Design review of a minibinder against a DUF5606 domain-containing protein from Bacteroidota

Target sequence: MNLKDLVIVSGMPGVFRLVANRNNGLIVEDMDSGKRRFAPARVHQFTPLESITIFTEDEEGITLSEVFESMLSKLEGTPPPEPNSDNASLRKYFTEVAPSHDPERVRISDIRKILRWFHFLHARDLLQPEPDTPAGEEEE

Starting binder sequence: GNSNPNLVRFYEKKVKGATLYAYLDRKEKAYVGETHLHRESDGFSQSFLAYFPEVKTREEAIERLERWAREKFHLKVN

Modelled complex:
Amino acid sequence: MNLKDLVIVSGMPGVFRLVANRNNGLIVEDMDSGKRRFAPARVHQFTPLESITIFTEDEEGITLSEVFESMLSKLEGTPPPEPNSDNASLRKYFTEVAPSHDPERVRISDIRKILRWFHFLHARDLLQPEPDTPAGEEEE
Amino acid sequence: GNSNPNLVRFYEKKVKGATLYAYLDRKEKAYVGETHLHRESDGFSQSFLAYFPEVKTREEAIERLERWAREKFHLKVN
Repeated sequence: MNLKDLVIVSGMPGVFRLVANRNNGLIVEDMDSGKRRFAPARVHQFTPLESITIFTEDEEGITLSEVFESMLSKLEGTPPPEPNSDNASLRKYFTEVAPSHDPERVRISDIRKILRWFHFLHARDLLQPEPDTPAGEEEE
Repeated sequence: GNSNPNLVRFYEKKVKGATLYAYLDRKEKAYVGETHLHRESDGFSQSFLAYFPEVKTREEAIERLERWAREKFHLKVN
């Protein structure tokens, strides 16, 4: 799962694609319109999705990429609920797709955010597996 | 972590609840700060990026990074 160049921009709903860094902000792309817009760094904070790691009981962590891979692998057997579903349904789902998560730290509001990001990206076919090895080179 | 190949890290500092990084963007010739927030009260860790376009030195970038971390995230940074 490759979350490279996917970014949350504070004050703007949804997920954006980073197009270019500038010294005073980011140029980002709207996933629906394809329009590029400048997000000034003085106004916005930027969170790359690849930086997100969910806390686990063993404190190793599970990356958002790994969580999304699990959610994709279970689409037919355990379809992801709508983010506005009841708390018990959200926790039951997340326990199934990320059984190692720390339920004392990972709040329902966190699960809701993860589901919103998943539904946004999945509906737009933006959750594609990253190639594991760029070339089939032999071992060292 | 940040996978942008133009960002060259020159500073890292661990504090309670976060790790701070400073970078020089080789393409834009600008300094970038990162606060990787990992508080025990949060359900997930995440990074926030800040850009310091008027900063001209690495030392000034570090000062701006630490001030940003204190003011925005209320972190204790010496």

All structures and outcomes described here were computed, and none has been tested by experiment.

Mutant 1. E28D, S41Y, S45M and Q46M, applied together to the starting binder, yielded a much looser binder in the prediction. Binder Glu28 had formed a salt bridge with target Arg22, and binder Ser45 had hydrogen-bonded to the backbone of target Thr53. Shortening the acid or removing the hydroxyl may have mattered, but the mutant had no reliable placement to inspect.

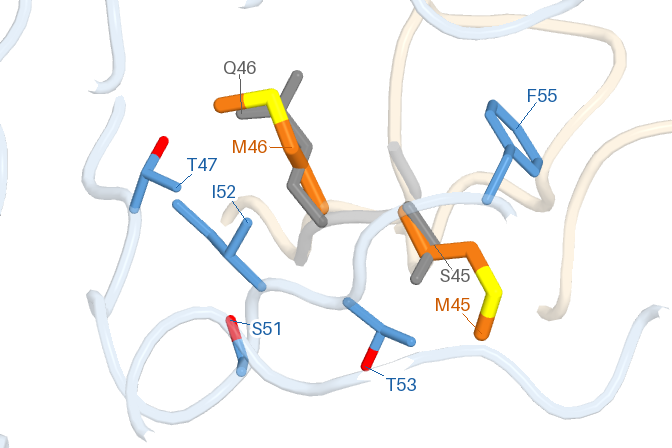
S45M and Q46M near target Thr47, Thr53 and Phe55, with old side chains gray, new ones orange and target residues blue. Only one of the repeated predictions is pictured each time, with dashes for its possible hydrogen bonds; only those that persist from model to model count as bonds in the text.

Mutant 2. When L49Y was applied, predicted binding strengthened. This binder strand position kept its backbone hydrogen bond to target Phe46 and its contact with target Pro48, and the new ring also rested against Phe46, suggesting that a broader side chain suited this nonpolar surface. Elsewhere, binder Trp68 gained a hydrogen bond to target Gln45, while binder Ser3 and Ser45 lost bonds. L49Y was carried forward.

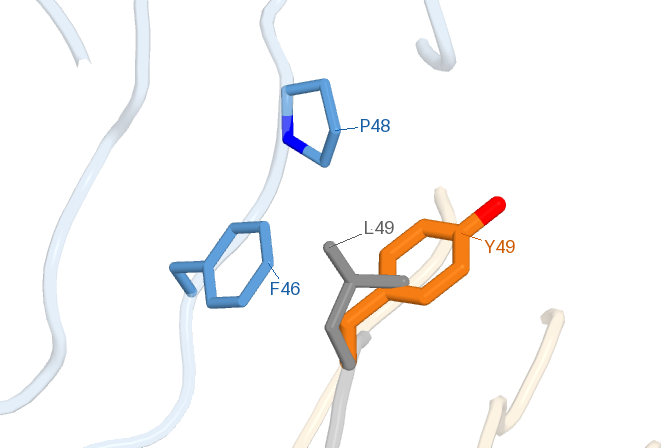
L49Y beside target Phe46 and Pro48.

Mutant 3. For the E28L, S47M and Y51I mutant, predicted affinity fell far below that of the best design so far. Binder Glu28 had hydrogen-bonded to the backbone of target Asn23, binder Ser47 had bonded to target Thr47 and Ser51, and binder Tyr51 had touched target Asn21 and Phe46. Three polar side chains became greasy at once, and with no dependable complex their effects could not be separated.

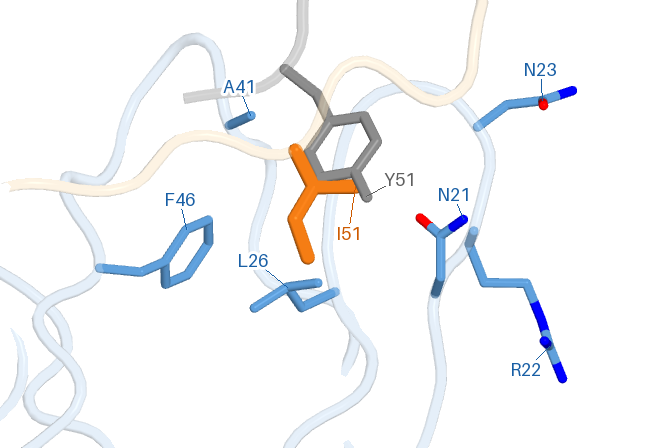
Y51I near target Asn21, Ala41 and Phe46.

Mutant 4. With S47T, the modelled binder greatly underperformed the best design so far. The binder's backbone still bonded to target Thr47 but no longer to Ser51, and binder Glu28 and Tyr51 lost contact with target Asn21. Threonine's extra methyl group may have crowded a closely fitted strand.

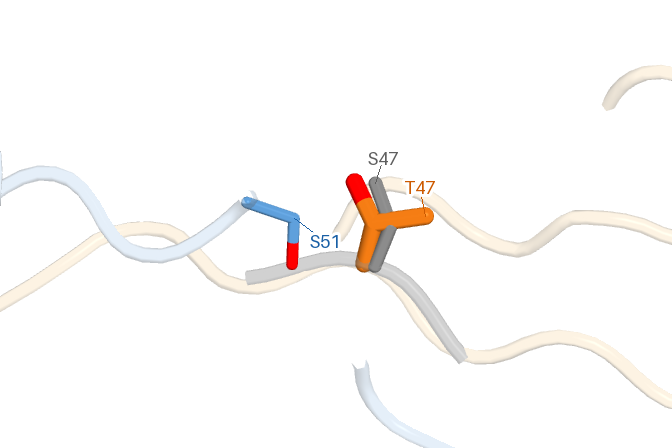
S47T beside target Ser51.

Mutant 5. In the R39H, F44V and Y51E mutant, predicted recognition of the target was far poorer, with no settled binding position. Binder Phe44 had reached from a loop to target Ile52, Ile54, Asp110, Lys113 and Trp117, a spread that valine would struggle to cover. Y51E also put a charge where the binder had met target Phe46, so either replacement could have been costly.

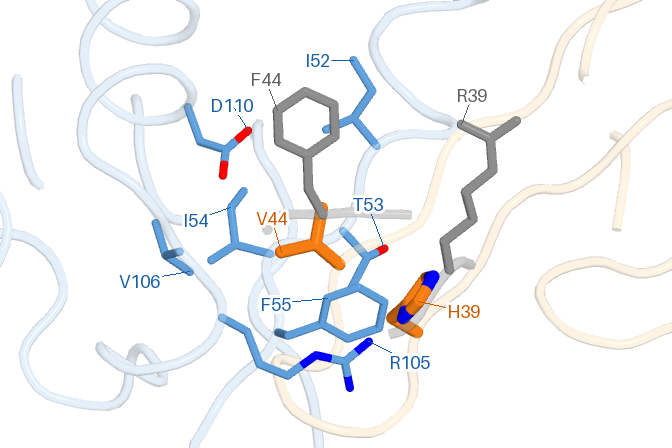
F44V and R39H, overlaid on the earlier pose, near target Ile52, Ile54 and Arg105.

Mutant 6. F48H alone yielded a much looser predicted binder, which could not be placed with confidence. Binder Phe48 had only brushed target Gln45, Phe46 and Thr47, so its contacts did not explain the drop.

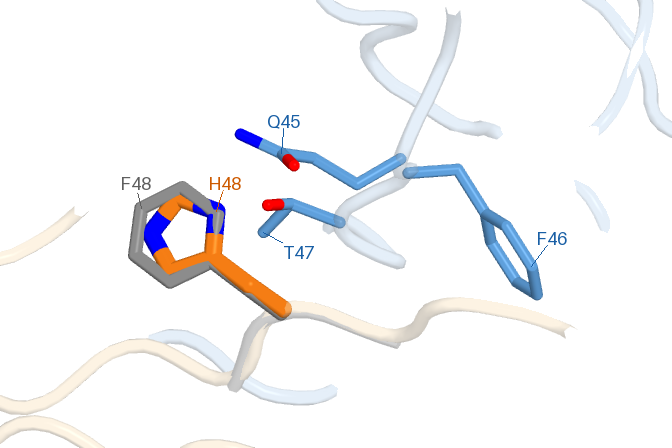
F48H, overlaid on the earlier pose, near target Gln45, Phe46 and Thr47.

Mutant 7. When N2F, S3N and Y51L were applied, computed binding strengthened. Binder Asn2 had hardly reached the target, whereas Phe2 lay against target Leu18, Leu26 and Phe46. Binder Leu51 kept the contact with target Phe46 and traded Asn21 for Gly25 and Ala41, while binder Asn3 stayed peripheral. Binder Tyr49 lost its packing against Phe46, but Ser45 regained its bond to the backbone of target Thr53. Fuller burial of nonpolar surface plausibly helped, though no replacement was isolated. All three were kept.

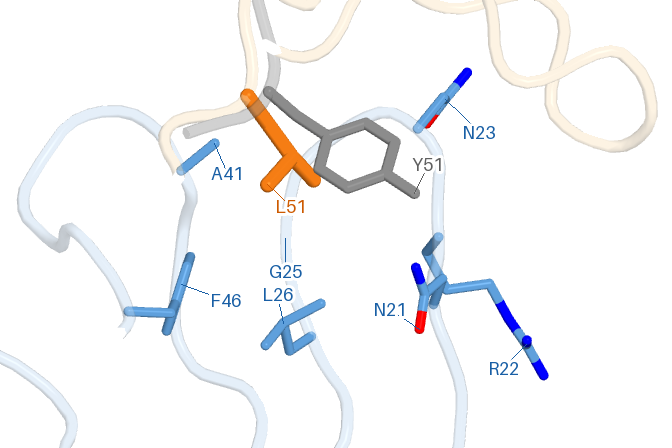
Y51L among target Asn21, Gly25, Ala41 and Phe46.

Mutant 8. For F44R, predicted affinity fell sharply, and no credible complex emerged. This single replacement took the binder's ring away from target Ile52, Ile54 and Trp117. Although target Asp110 offered an opposite charge, the site apparently needed a nonpolar surface that arginine could not supply.

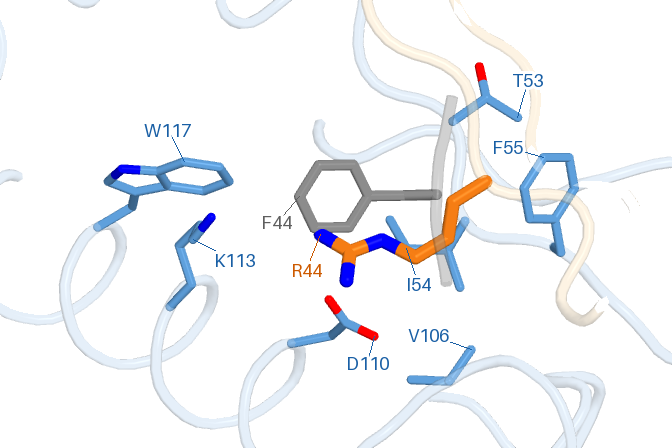
F44R, overlaid on the earlier pose, near target Ile54, Asp110, Lys113 and Trp117.

Mutant 9. With E28S, Q46R and L51R, the modelled binder badly underperformed the best design so far. Binder Ser28 only grazed target Asn23, and binder Arg46 sat near the like charge of target Lys113. Binder Arg51 hydrogen-bonded to target Asn21 and the Arg22 backbone but gave up Gly25 and Phe46. The binder loop at Arg39, Glu40 and Gly43 also lost its backbone bonds to target Arg105 and Phe55. The new polar contacts apparently did not repay these losses.

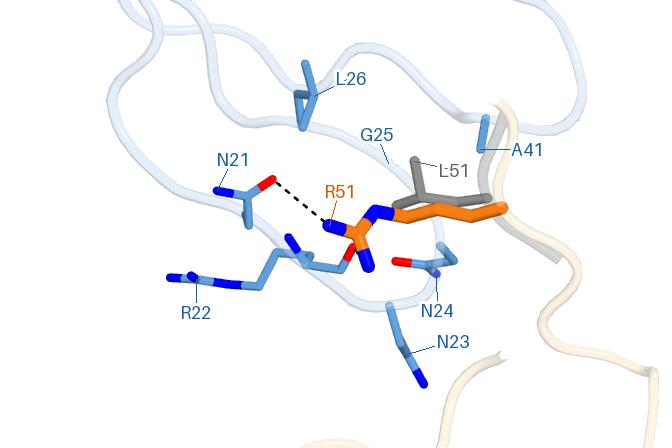
L51R near target Asn21, Arg22 and Ala41.

Mutant 10. In the D25L mutant, predicted recognition was far poorer, and the binder's placement was uncertain. Binder Asp25 had made only glancing contact with target Asn21, so the interface offered no clear explanation.

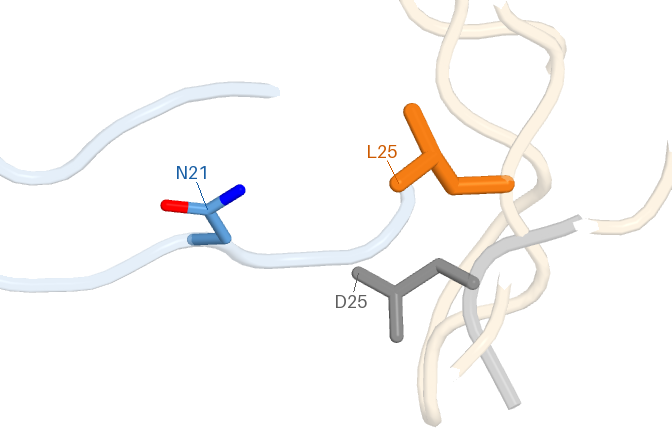
D25L, overlaid on the earlier pose, near target Asn21.

Mutant 11. R9L, Y21R, A30V and F48H together yielded a tighter predicted binder. Binder positions 9 and 21 had no lasting target contact before or after, and Val30 touched target Asn23 as alanine had. Binder His48 leaned against target Thr47 and hydrogen-bonded to it, while binder Ser47 lost its bond to that residue. Since F48H alone had fared badly on an earlier design, its value seemed to depend on context, and it could not be given the credit. All four replacements were carried forward.

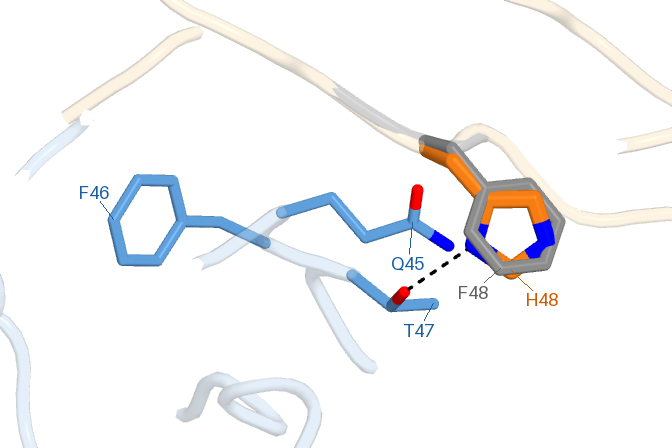
F48H beside target Gln45, Phe46 and Thr47.

Mutant 12. When Q46A was applied, predicted binding persisted essentially unchanged. Binder Gln46 had rested on target Thr47, while alanine only skimmed Thr47, Ser51 and Ile52, suggesting that the longer side chain contributed little. The best design so far retained Gln46.

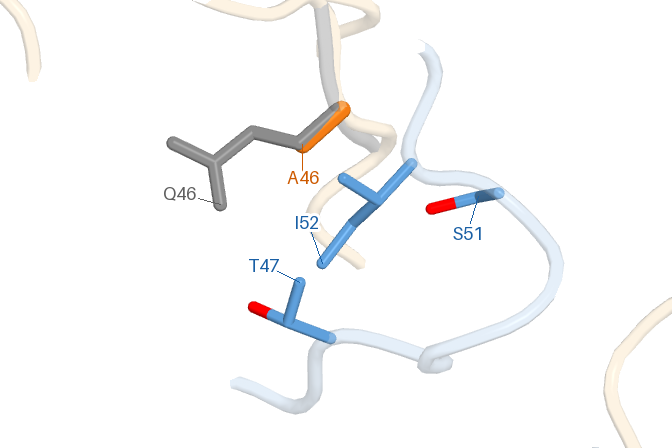
Q46A near target Thr47, Ser51 and Ile52.

Mutant 13. For the V30I, H36T and F44D mutant, computed affinity fell steeply, leaving no trustworthy complex. Binder Val30 had touched target Asn23, and binder His36 had scarcely met target Ser51. F44D was the likeliest cause, since it offered a short acid to a largely nonpolar site that also held target Asp110, but it was not tested alone.

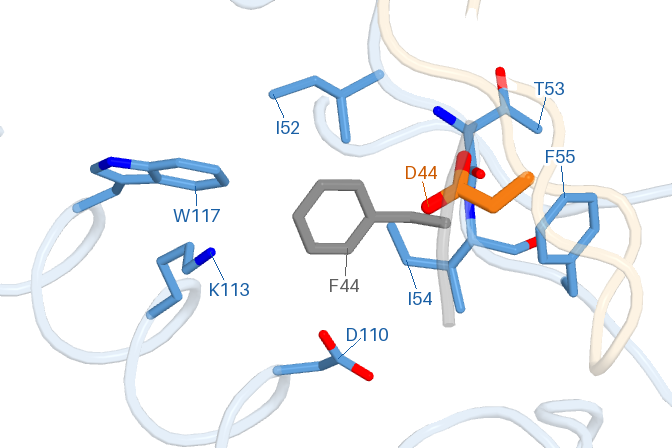
F44D, overlaid on the earlier pose, near target Ile52, Ile54, Asp110 and Trp117.

Mutant 14. With N3Q, E28A, F44K and Y49F, the binder was predicted to fall far short of the best design so far, and its position was unresolved. Binder Lys44 repeated the exchange of a ring for a positive charge seen in mutant 8. Binder Ala28 also lacked the reach that glutamate had along target Asn21 to Asn23, so the cause may have been shared.

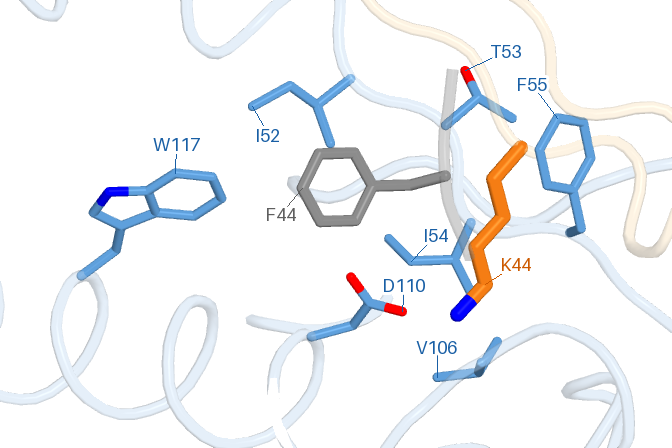
F44K, overlaid on the earlier pose, near target Ile52, Ile54, Asp110 and Trp117.

Mutant 15. In the E28K, R39H and F44Y mutant, predicted recognition was much poorer. Binder Tyr44 kept most of phenylalanine's packing and hydrogen-bonded to target Lys113, and binder His39 preserved the backbone bond to target Arg105. Binder Lys28, however, lost target Asn23 and brought a positive charge against Arg22, while binder Phe2 slid from target Leu18 toward Pro48. The charge reversal was a plausible cause, though the added hydroxyl could not be cleared.

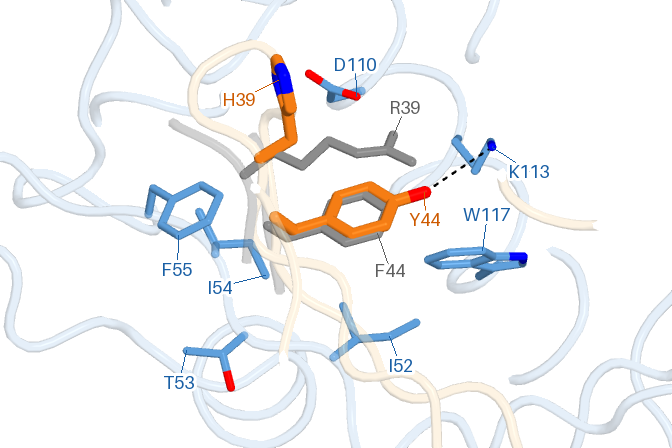
F44Y and R39H, with target Ile52, Ile54, Lys113 and Trp117 drawn.

Mutant 16. F2A, E28W, R39N and F73M yielded a far looser predicted binder in a shifted pose. Binder Ala2 lost the contacts with target Leu18, Leu26 and Phe46, binder Asn39 lost the bond to target Arg105, and binder Met73 made no steady contact. Binder Trp28 lay against target Asp5, Leu18 and Val19, with hydrogen bonds to Asp5 and Asn21, but this apparently did not make up for the lost anchors.

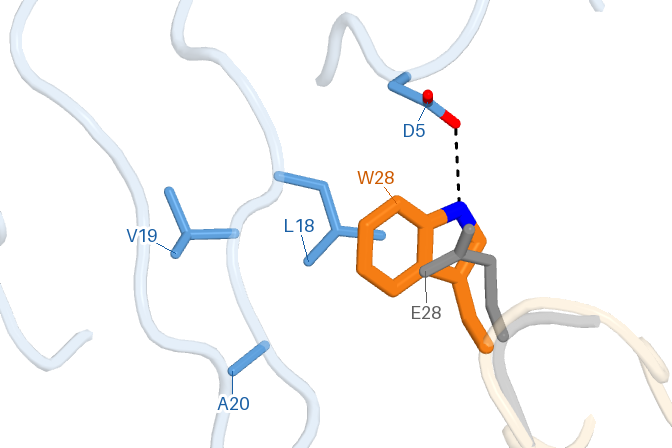
E28W near target Asp5, Leu18 and Val19, with the old binder overlaid on the new pose.

The best design overall was mutant 11, which carried N2F, S3N, R9L, Y21R, A30V, F48H, L49Y and Y51L. It was predicted to bind far better than the starting binder, with a confidently modelled interface.

Final binder sequence: GFNNPNLVLFYEKKVKGATLRAYLDRKEKVYVGETHLHRESDGFSQSHYALFPEVKTREEAIERLERWAREKFHLKVN

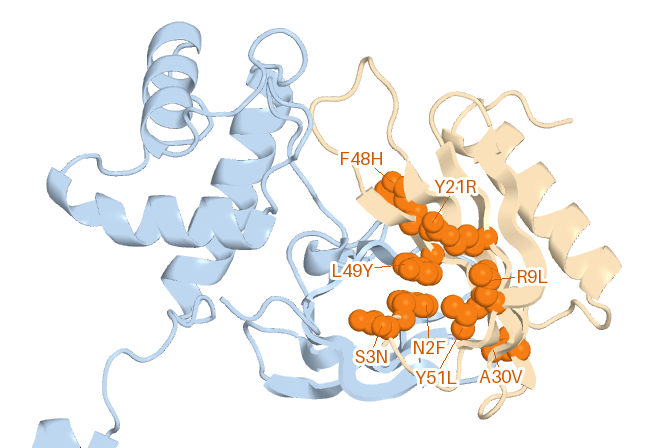
The whole final complex, with the target pale blue, the binder pale orange and side chains that differ from the start as orange spheres.

The predictions favored a binder that ran along target residues 45 to 55, held by backbone hydrogen bonds from binder Gly43, Ser45, Ser47 and Tyr49, with binder Arg39 and Glu40 bonding through their backbones to target Arg105. Small serines suited binder positions 45 and 47, and even threonine at 47 was costly. Binder position 46 tolerated alanine, while histidine at 48 succeeded only alongside other replacements.

They also favored nonpolar cover at two sites. Binder Phe44 occupied the site lined by target Ile52, Ile54 and Trp117, and binder Phe2, Tyr49 and Leu51 covered the surface around target Leu18, Leu26, Ala41, Phe46 and Pro48. At the polar edge, the preferred designs kept binder Glu28 against target Asn21 to Asn23, and binder Asp25 nearby. The changes to avoid were charge at binder position 44, added bulk at 47 and leucine at 25. Charge at 51 and any replacement of Glu28 also accompanied poor predictions, though only in mutants with several replacements.